Engineer: The target is the endonuclease domain of the replication-associated protein (Rep) of porcine circovirus 1: PQPHKRWVFTLNNPSEEEKNKIRELPISLFDYFVCGEEGLEEGRTPHLQGFANFAKKQTFNKVKWYFGARCHIEKAKGTDQQNKEYCSKEGHILIECGAP

The starting antibody Fv, numbered sequentially along each chain, is: VH: EVQLVQSGAEVKKPGSSVKVSCKASGYTADDYSYSWVRQAPGQGLEWMGEIYVHDDETYYAQKFQGRVTITADESTSTAYMELSSLRSEDTAVYYCARMDYGKDPGEYWGQGTLVTVSS VL: NFMLTQPHSVSESPGKTVTISCTRSSGNIRDSLIQWYQQRPGSAPTTVIYRVSDRNSGVPDRFSGSIDSSSNSASLTISGLKTEDEADYYCQSEDFSDDASVFGGGTKLTVL

Analyst: Every structure and binding effect discussed here is a computational prediction, not a measurement.

Engineer: Do VH Y52E and Y101Q with VL Q35E reduce predicted binding?

Analyst: Yes, sharply, so the starting sequence remains the working design. There, VH Tyr101 in CDR-H3 lies against target Asn61, Lys62 and Trp65, VH Tyr52 hydrogen-bonds to that lysine, and VL Gln35 grazes the tryptophan. The variant cannot be placed reliably, so blaming the lost aromatic rings is only an inference.

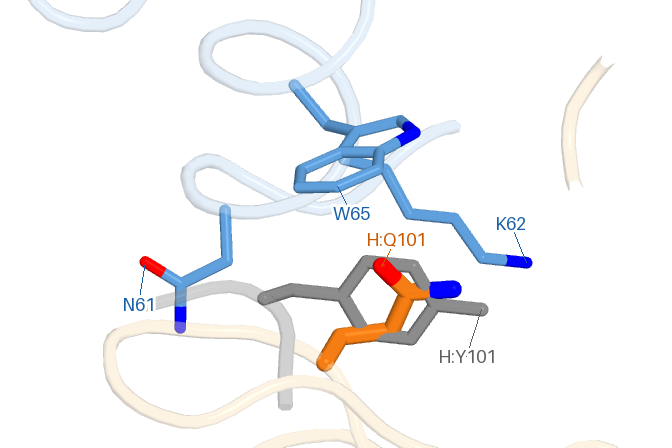
VH Y101Q beside target Asn61, Lys62 and Trp65, with the old side chain gray, the new one orange and target residues blue. In every panel, a dashed line is a polar contact in that particular model; the description keeps to bonds found in a majority of the models.

Engineer: Verdict on VH G102S with VL S53Y and D99Y?

Analyst: Strongly beneficial in the prediction, making this the working design. VL Tyr53 in CDR-L2 hydrogen-bonds to target Glu24, whereas serine reached target Lys21. VL Tyr99 in CDR-L3 rests against target Lys56, replacing a salt bridge, and VH Asp55 pairs with target Lys62. VH Ser102 remains marginal. The larger rings may cover more surface, but no single change can take the credit.

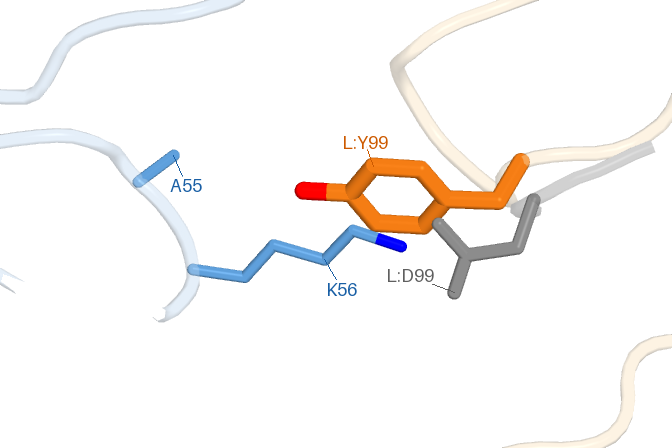
VL D99Y beside target Ala55 and Lys56.

Engineer: Do VL S32Y, L33F, D98L and Y99D leave predicted affinity intact?

Analyst: No, it drops steeply. In CDR-L1, VL Tyr32 meets target Ser28 and VL Phe33 adds target Leu25. VL Asp99 regains its salt bridge, while VL Leu98 makes no lasting contact. However, VH Asp55, VH Tyr59 and VL Asp31 each lose a polar link, so the extra bulk may disturb the surrounding fit.

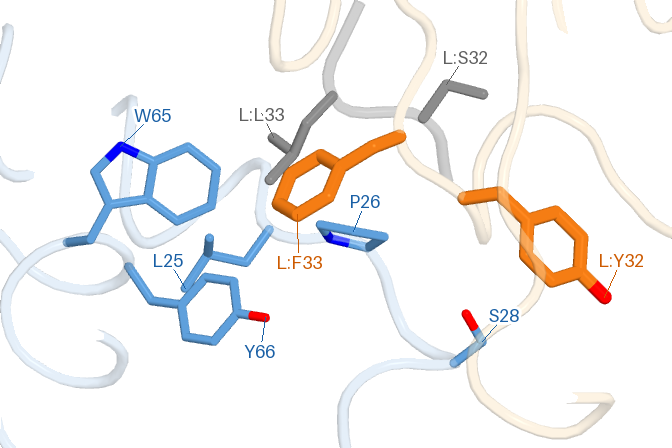
VL L33F and S32Y beside target Leu25, Pro26, Ser28, Trp65 and Tyr66.

Engineer: Determine whether VH Y32S with VL L33F and Y99D retains, exceeds or falls short of the working design's modelled binding.

Analyst: It retains it, and is not adopted. VL Phe33 again touches target Leu25, Pro26 and Tyr66, VL Asp99 pairs with target Lys56, and VH position 32 stays off the interface. Both VL changes are tolerated here, which points toward VL S32Y or D98L in the previous drop.

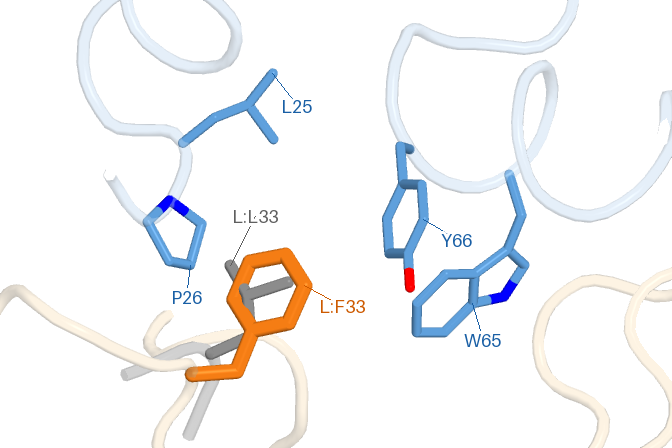
VL L33F beside target Leu25, Pro26, Trp65 and Tyr66.

Engineer: Would VH P105L with VL D31F and R51M be expected to bind better or worse than the working design?

Analyst: Neither; about the same, so nothing carries forward. VL Asp31's hydrogen bonds to target Ile27 and Ser28 give way to ring contacts with target Lys21 and Glu24 through Pro26. VL Met51 touches target Trp65 without arginine's backbone bond, and VH Leu105 loses proline's contact there. The binder docks differently, which may offset these losses.

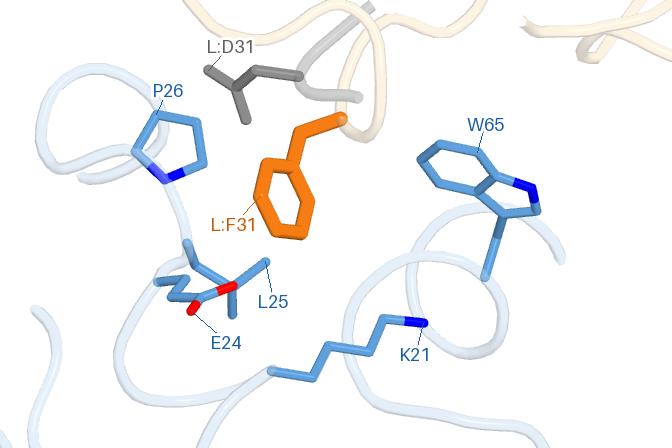
VL D31F near target Lys21, Glu24, Leu25, Pro26 and Trp65, with the old binder overlaid on the new pose.

Engineer: Do VL R30N, L33W and D54W reduce computed binding?

Analyst: Yes, they reduce it. VL Trp33 adds target Leu25 and Trp65 to leucine's contacts, but VL Asn30 loses arginine's contact with target Glu24. VL Trp54 lies against target Glu17 and Lys21, giving up the salt bridge to that lysine. The added ring surface apparently fails to repay what is lost.

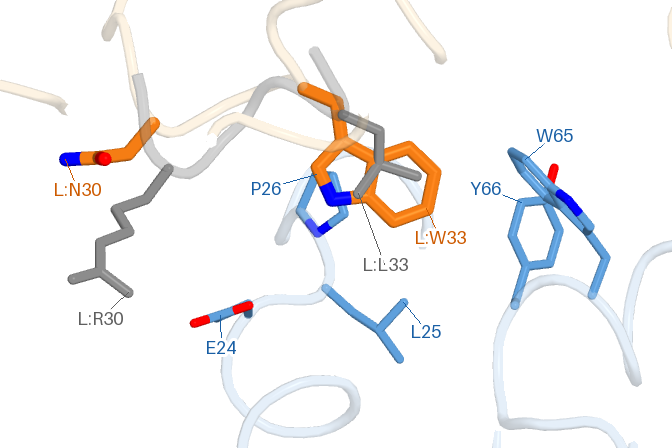
VL L33W and R30N beside target Glu24, Leu25, Pro26, Trp65 and Tyr66.

Engineer: Does VH D31L with VL R30K and D31H leave predicted affinity intact?

Analyst: No, it falls a long way. VH Asp31 in CDR-H1 hydrogen-bonds to target Thr59, which leucine's side chain cannot do, and VH Asp30 takes over as the binder shifts. VL Lys30 still touches target Glu24, but VL His31 bonds to the backbone of target Glu24 and Leu25 instead of Ile27 and Ser28. The two aspartates may help set the binder's position.

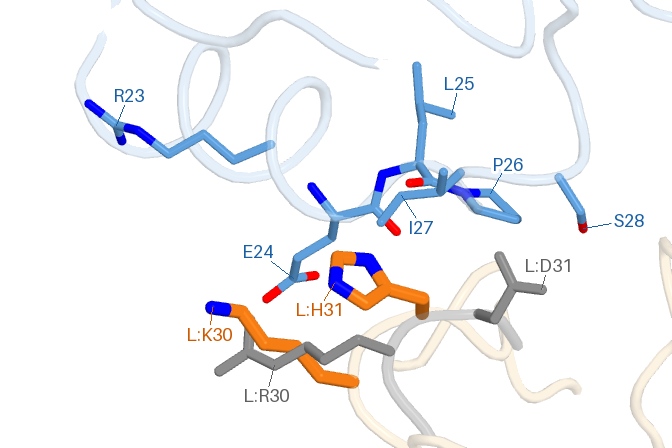
VL D31H and R30K beside target Arg23 through Ser28.

Engineer: Verdict on VH D31S with VL D31M and Y53N?

Analyst: Predicted to be severely detrimental. In the working design, these positions hydrogen-bond to target Thr59, Ile27, Ser28 and Glu24. Replacing them together may remove too many anchors, though the variant has no trustworthy pose to confirm that.

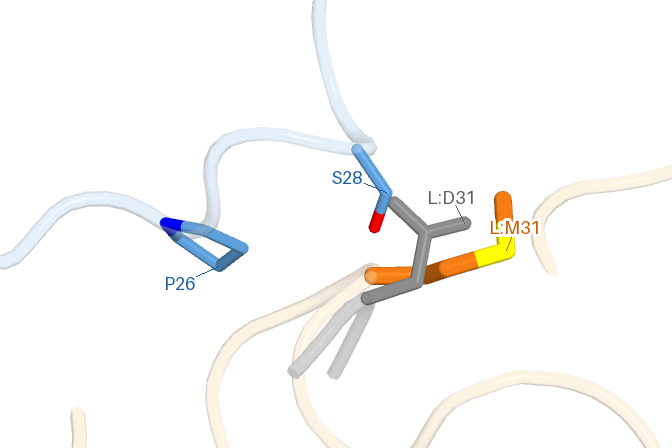
VL D31M near target Pro26 and Ser28, with the old binder overlaid on the new pose.

Engineer: Do VH M99Q and Y101F with VL D31N and Y99N retain, exceed or fall short of the working design's predicted binding?

Analyst: They fall far short. VH Met99 presses on target Trp65, whereas the polar glutamine only brushes it, and VH Phe101 loses that contact too. VL Asn31 keeps the bond to target Ile27 but loses those to Ser28, while VL Asn99 adds one to target Lys56. Uncovering the tryptophan and loosening the target loop could both contribute.

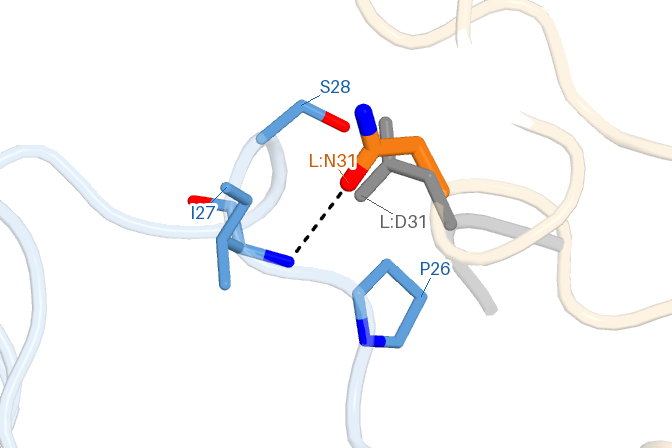
VL D31N beside target Pro26, Ile27 and Ser28.

Engineer: Would VH D31H, D55F and E57W with VL F96W be predicted to bind better or worse?

Analyst: Far worse than the working design. The VH changes remove acids that engage target Thr59, Lys62 and Lys56, respectively. VL F96W enlarges a ring seated against target Pro26, Ser28 and Leu29. No dependable docking emerges, but losing negative charge opposite lysines is a plausible cause.

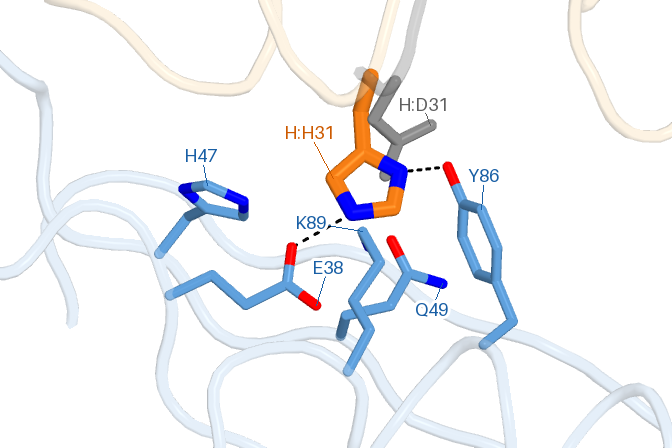
VH D31H with target Glu38, His47, Gln49, Tyr86 and Lys89, with the old binder overlaid on the new pose.

Engineer: Do VH Y52D and E57D with VL V52R reduce predicted binding?

Analyst: No, they increase it, and this becomes the working design. In CDR-H2, VH Asp52 replaces a tyrosine that now scarcely reaches the target and takes over the salt bridge to target Lys56 from VH position 57. VL Arg52 hydrogen-bonds to the backbone of target Glu24, where valine had no stable contact. These gains may outweigh VH Asp55 losing its bridge to target Lys62.

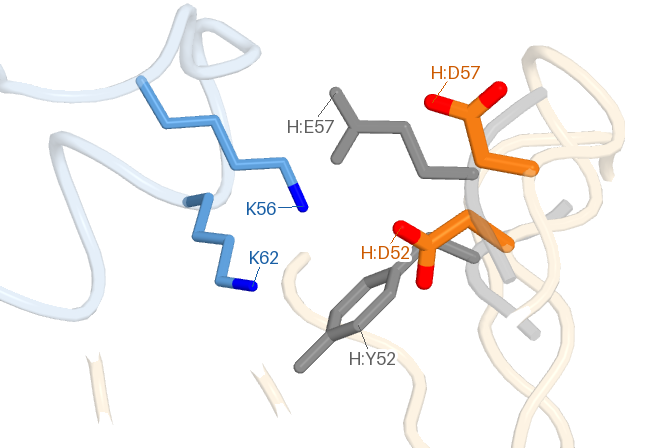
VH Y52D and E57D beside target Lys56 and Lys62.

Engineer: Verdict on VH Y32A and H54V with VL L33F and F96Y?

Analyst: Neutral by prediction, so the working design stands. VH Val54 trades target Pro1 and Pro3 for Thr59, and VH Ala32 stays out of contact. VL Phe33 adds target Leu25 and Trp65, while VL Tyr96 loses target Pro26. The gains and losses may cancel.

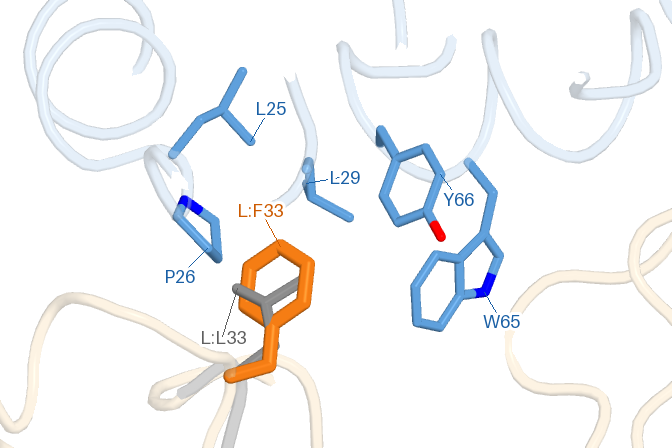
VL L33F beside target Leu25, Pro26, Leu29, Trp65 and Tyr66.

Engineer: Does VH Y101F with VL D31N, L33F and F96Y leave modelled affinity intact?

Analyst: No, it drops. VH Phe101 keeps tyrosine's packing but loses its hydrogen bond to target Lys62. VL Phe33 gains target Trp65, and VL Tyr96 loses target Ser28. VL Asn31 bonds to that serine through its own backbone, and aspartate's side-chain bonds disappear. A neutral amide may suit this loop less well than a carboxylate.

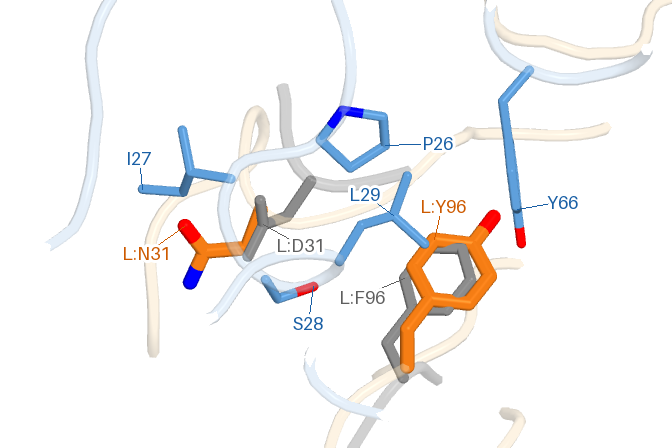
VL D31N and F96Y beside target Pro26 through Leu29 and Tyr66.

Engineer: Determine whether VH Y101F with VL R52N, Y53S and A100V retains, exceeds or falls short of the working design's computed binding.

Analyst: It falls short. VL Asn52 bonds to the side chain of target Glu24 instead of its backbone, and VL Ser53 returns to target Lys21. VH Phe101 loses contact with target Asn61 and the bond to Lys62, while VL Val100 stays clear. The shorter CDR-L2 side chains may hold the end of the target helix less well.

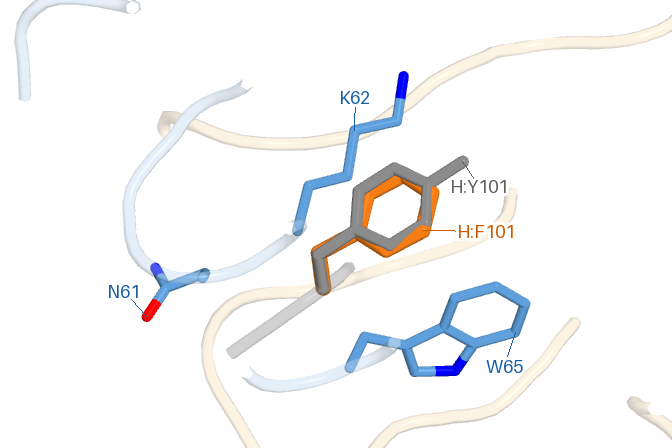
VH Y101F beside target Asn61, Lys62 and Trp65.

Engineer: Would VH Y101F with just VL D31N and L33F be expected to bind better or worse?

Analyst: Worse than the working design, so the earlier drop does not require VL F96Y. VL Phe33 again gains target Trp65, but VH Phe101 loses target Asn61 and its hydrogen bond, and VL Tyr53 no longer bonds to target Glu24. VL Asn31 again lacks aspartate's side-chain bonds, making it a suspect, though it is not isolated.

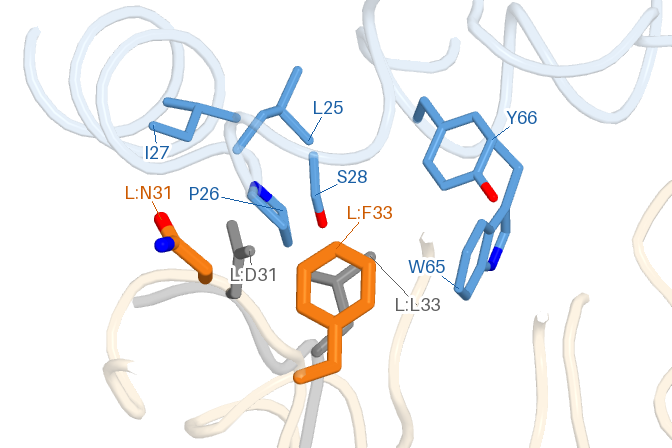
VL D31N and L33F beside target Leu25 through Ser28, Trp65 and Tyr66.

Engineer: Do VH M99V and Y101S with VL Y53D and F96Y reduce predicted binding?

Analyst: Yes, greatly. Both smaller VH side chains leave target Trp65, with VH Ser101 bonding only to target Asn61. VL Asp53 loses target Glu24, perhaps through charge repulsion, and VL Tyr96 keeps only target Leu29. The binder adopts another orientation, possibly because so much packing is gone.

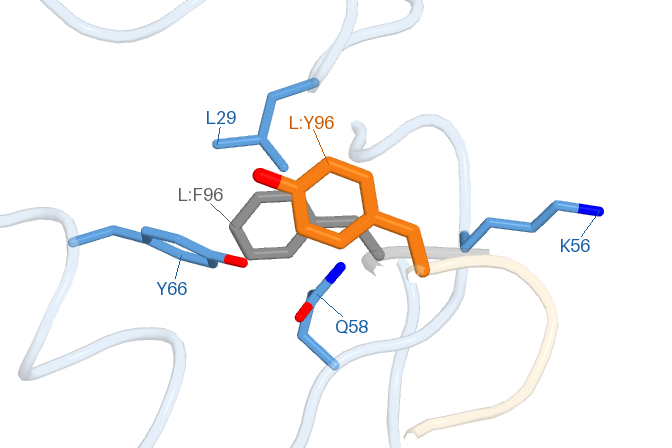
VL F96Y near target Leu29, Lys56, Gln58 and Tyr66, with the old binder overlaid on the new pose.

Engineer: Verdict on VH D30Y, D52L and Y101H?

Analyst: Computed as neutral, and not carried forward. VH His101 still covers target Asn61, Lys62 and Trp65, suggesting that another flat ring can serve there. VH Leu52 gives up the salt bridge to target Lys56, while VH Tyr30 makes fuller contact with target Pro1, which may compensate.

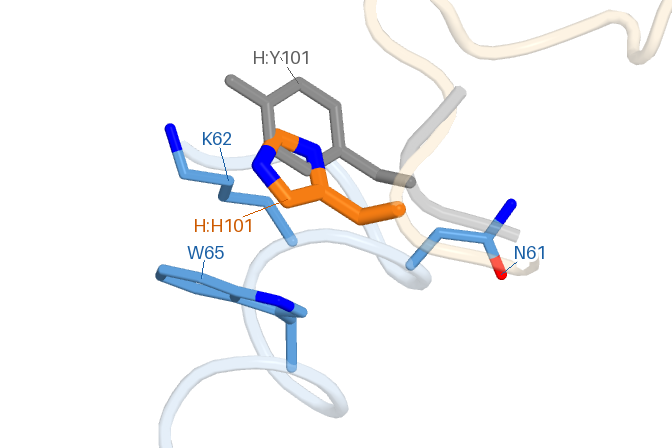
VH Y101H beside target Asn61, Lys62 and Trp65.

Engineer: Do VH H54V, D56G and Y101F with VL L33F leave predicted affinity intact?

Analyst: It actually increases, and this becomes the working design. VL Phe33 adds target Leu25 and Trp65, VH Phe101 keeps tyrosine's packing without its hydrogen bond, and VH Val54 trades target Pro1 for Thr59. VH Gly56 makes no lasting contact, but its flexibility may help neighbouring acids settle: VH Asp52 switches to target Lys62, and VH Asp55 and Asp57 pair with target Lys56. The gain belongs to the combination.

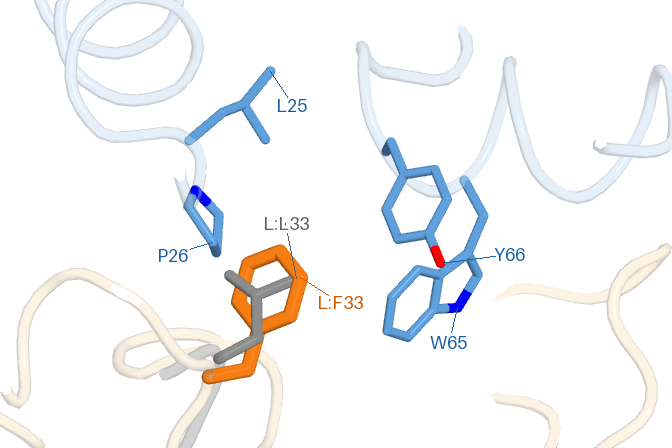
VL L33F beside target Leu25, Pro26, Trp65 and Tyr66.

Engineer: Which design is best overall?

Analyst: That one, with a confidently modelled interface and far better predicted binding than the start. It carries VH Y52D, H54V, D56G, E57D, Y101F and G102S, plus VL L33F, V52R, S53Y and D99Y.

Its sequence is: VH: EVQLVQSGAEVKKPGSSVKVSCKASGYTADDYSYSWVRQAPGQGLEWMGEIDVVDGDTYYAQKFQGRVTITADESTSTAYMELSSLRSEDTAVYYCARMDFSKDPGEYWGQGTLVTVSS VL: NFMLTQPHSVSESPGKTVTISCTRSSGNIRDSFIQWYQQRPGSAPTTVIYRRYDRNSGVPDRFSGSIDSSSNSASLTISGLKTEDEADYYCQSEDFSDYASVFGGGTKLTVL

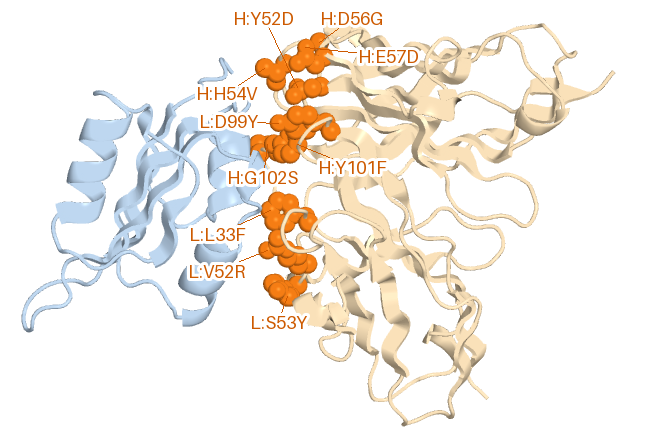
The whole final complex, with the target pale blue, the binder pale orange and side chains that differ from the start as orange spheres.

Engineer: What does this target want from a binder?

Analyst: The predictions favor nonpolar cover over target Trp65, Tyr66, Pro26 and Leu29. That means methionine at VH 99, an aromatic ring at VH 101, leucine or phenylalanine at VL 33, and phenylalanine at VL 96.

Around that patch, they favor polar anchors: VL Asp31 at target Ile27 and Ser28, VH Asp31 at target Thr59 and Asn61, and the long hydrogen-bond donors VL Arg52 and Tyr53 at target Glu24. Target Lys56 and Lys62 suit a cluster of CDR-H2 acids whose exact pairing can vary, and target Lys21 suits VL Asp54.

They disfavor small or flexible polar replacements for the VH 101 ring, removing several acids together, and crowding CDR-L1 with large rings. Variants replacing VL Asp31 fare worse, except one that docks differently. Since the changes come in groups, each of these preferences is an inference.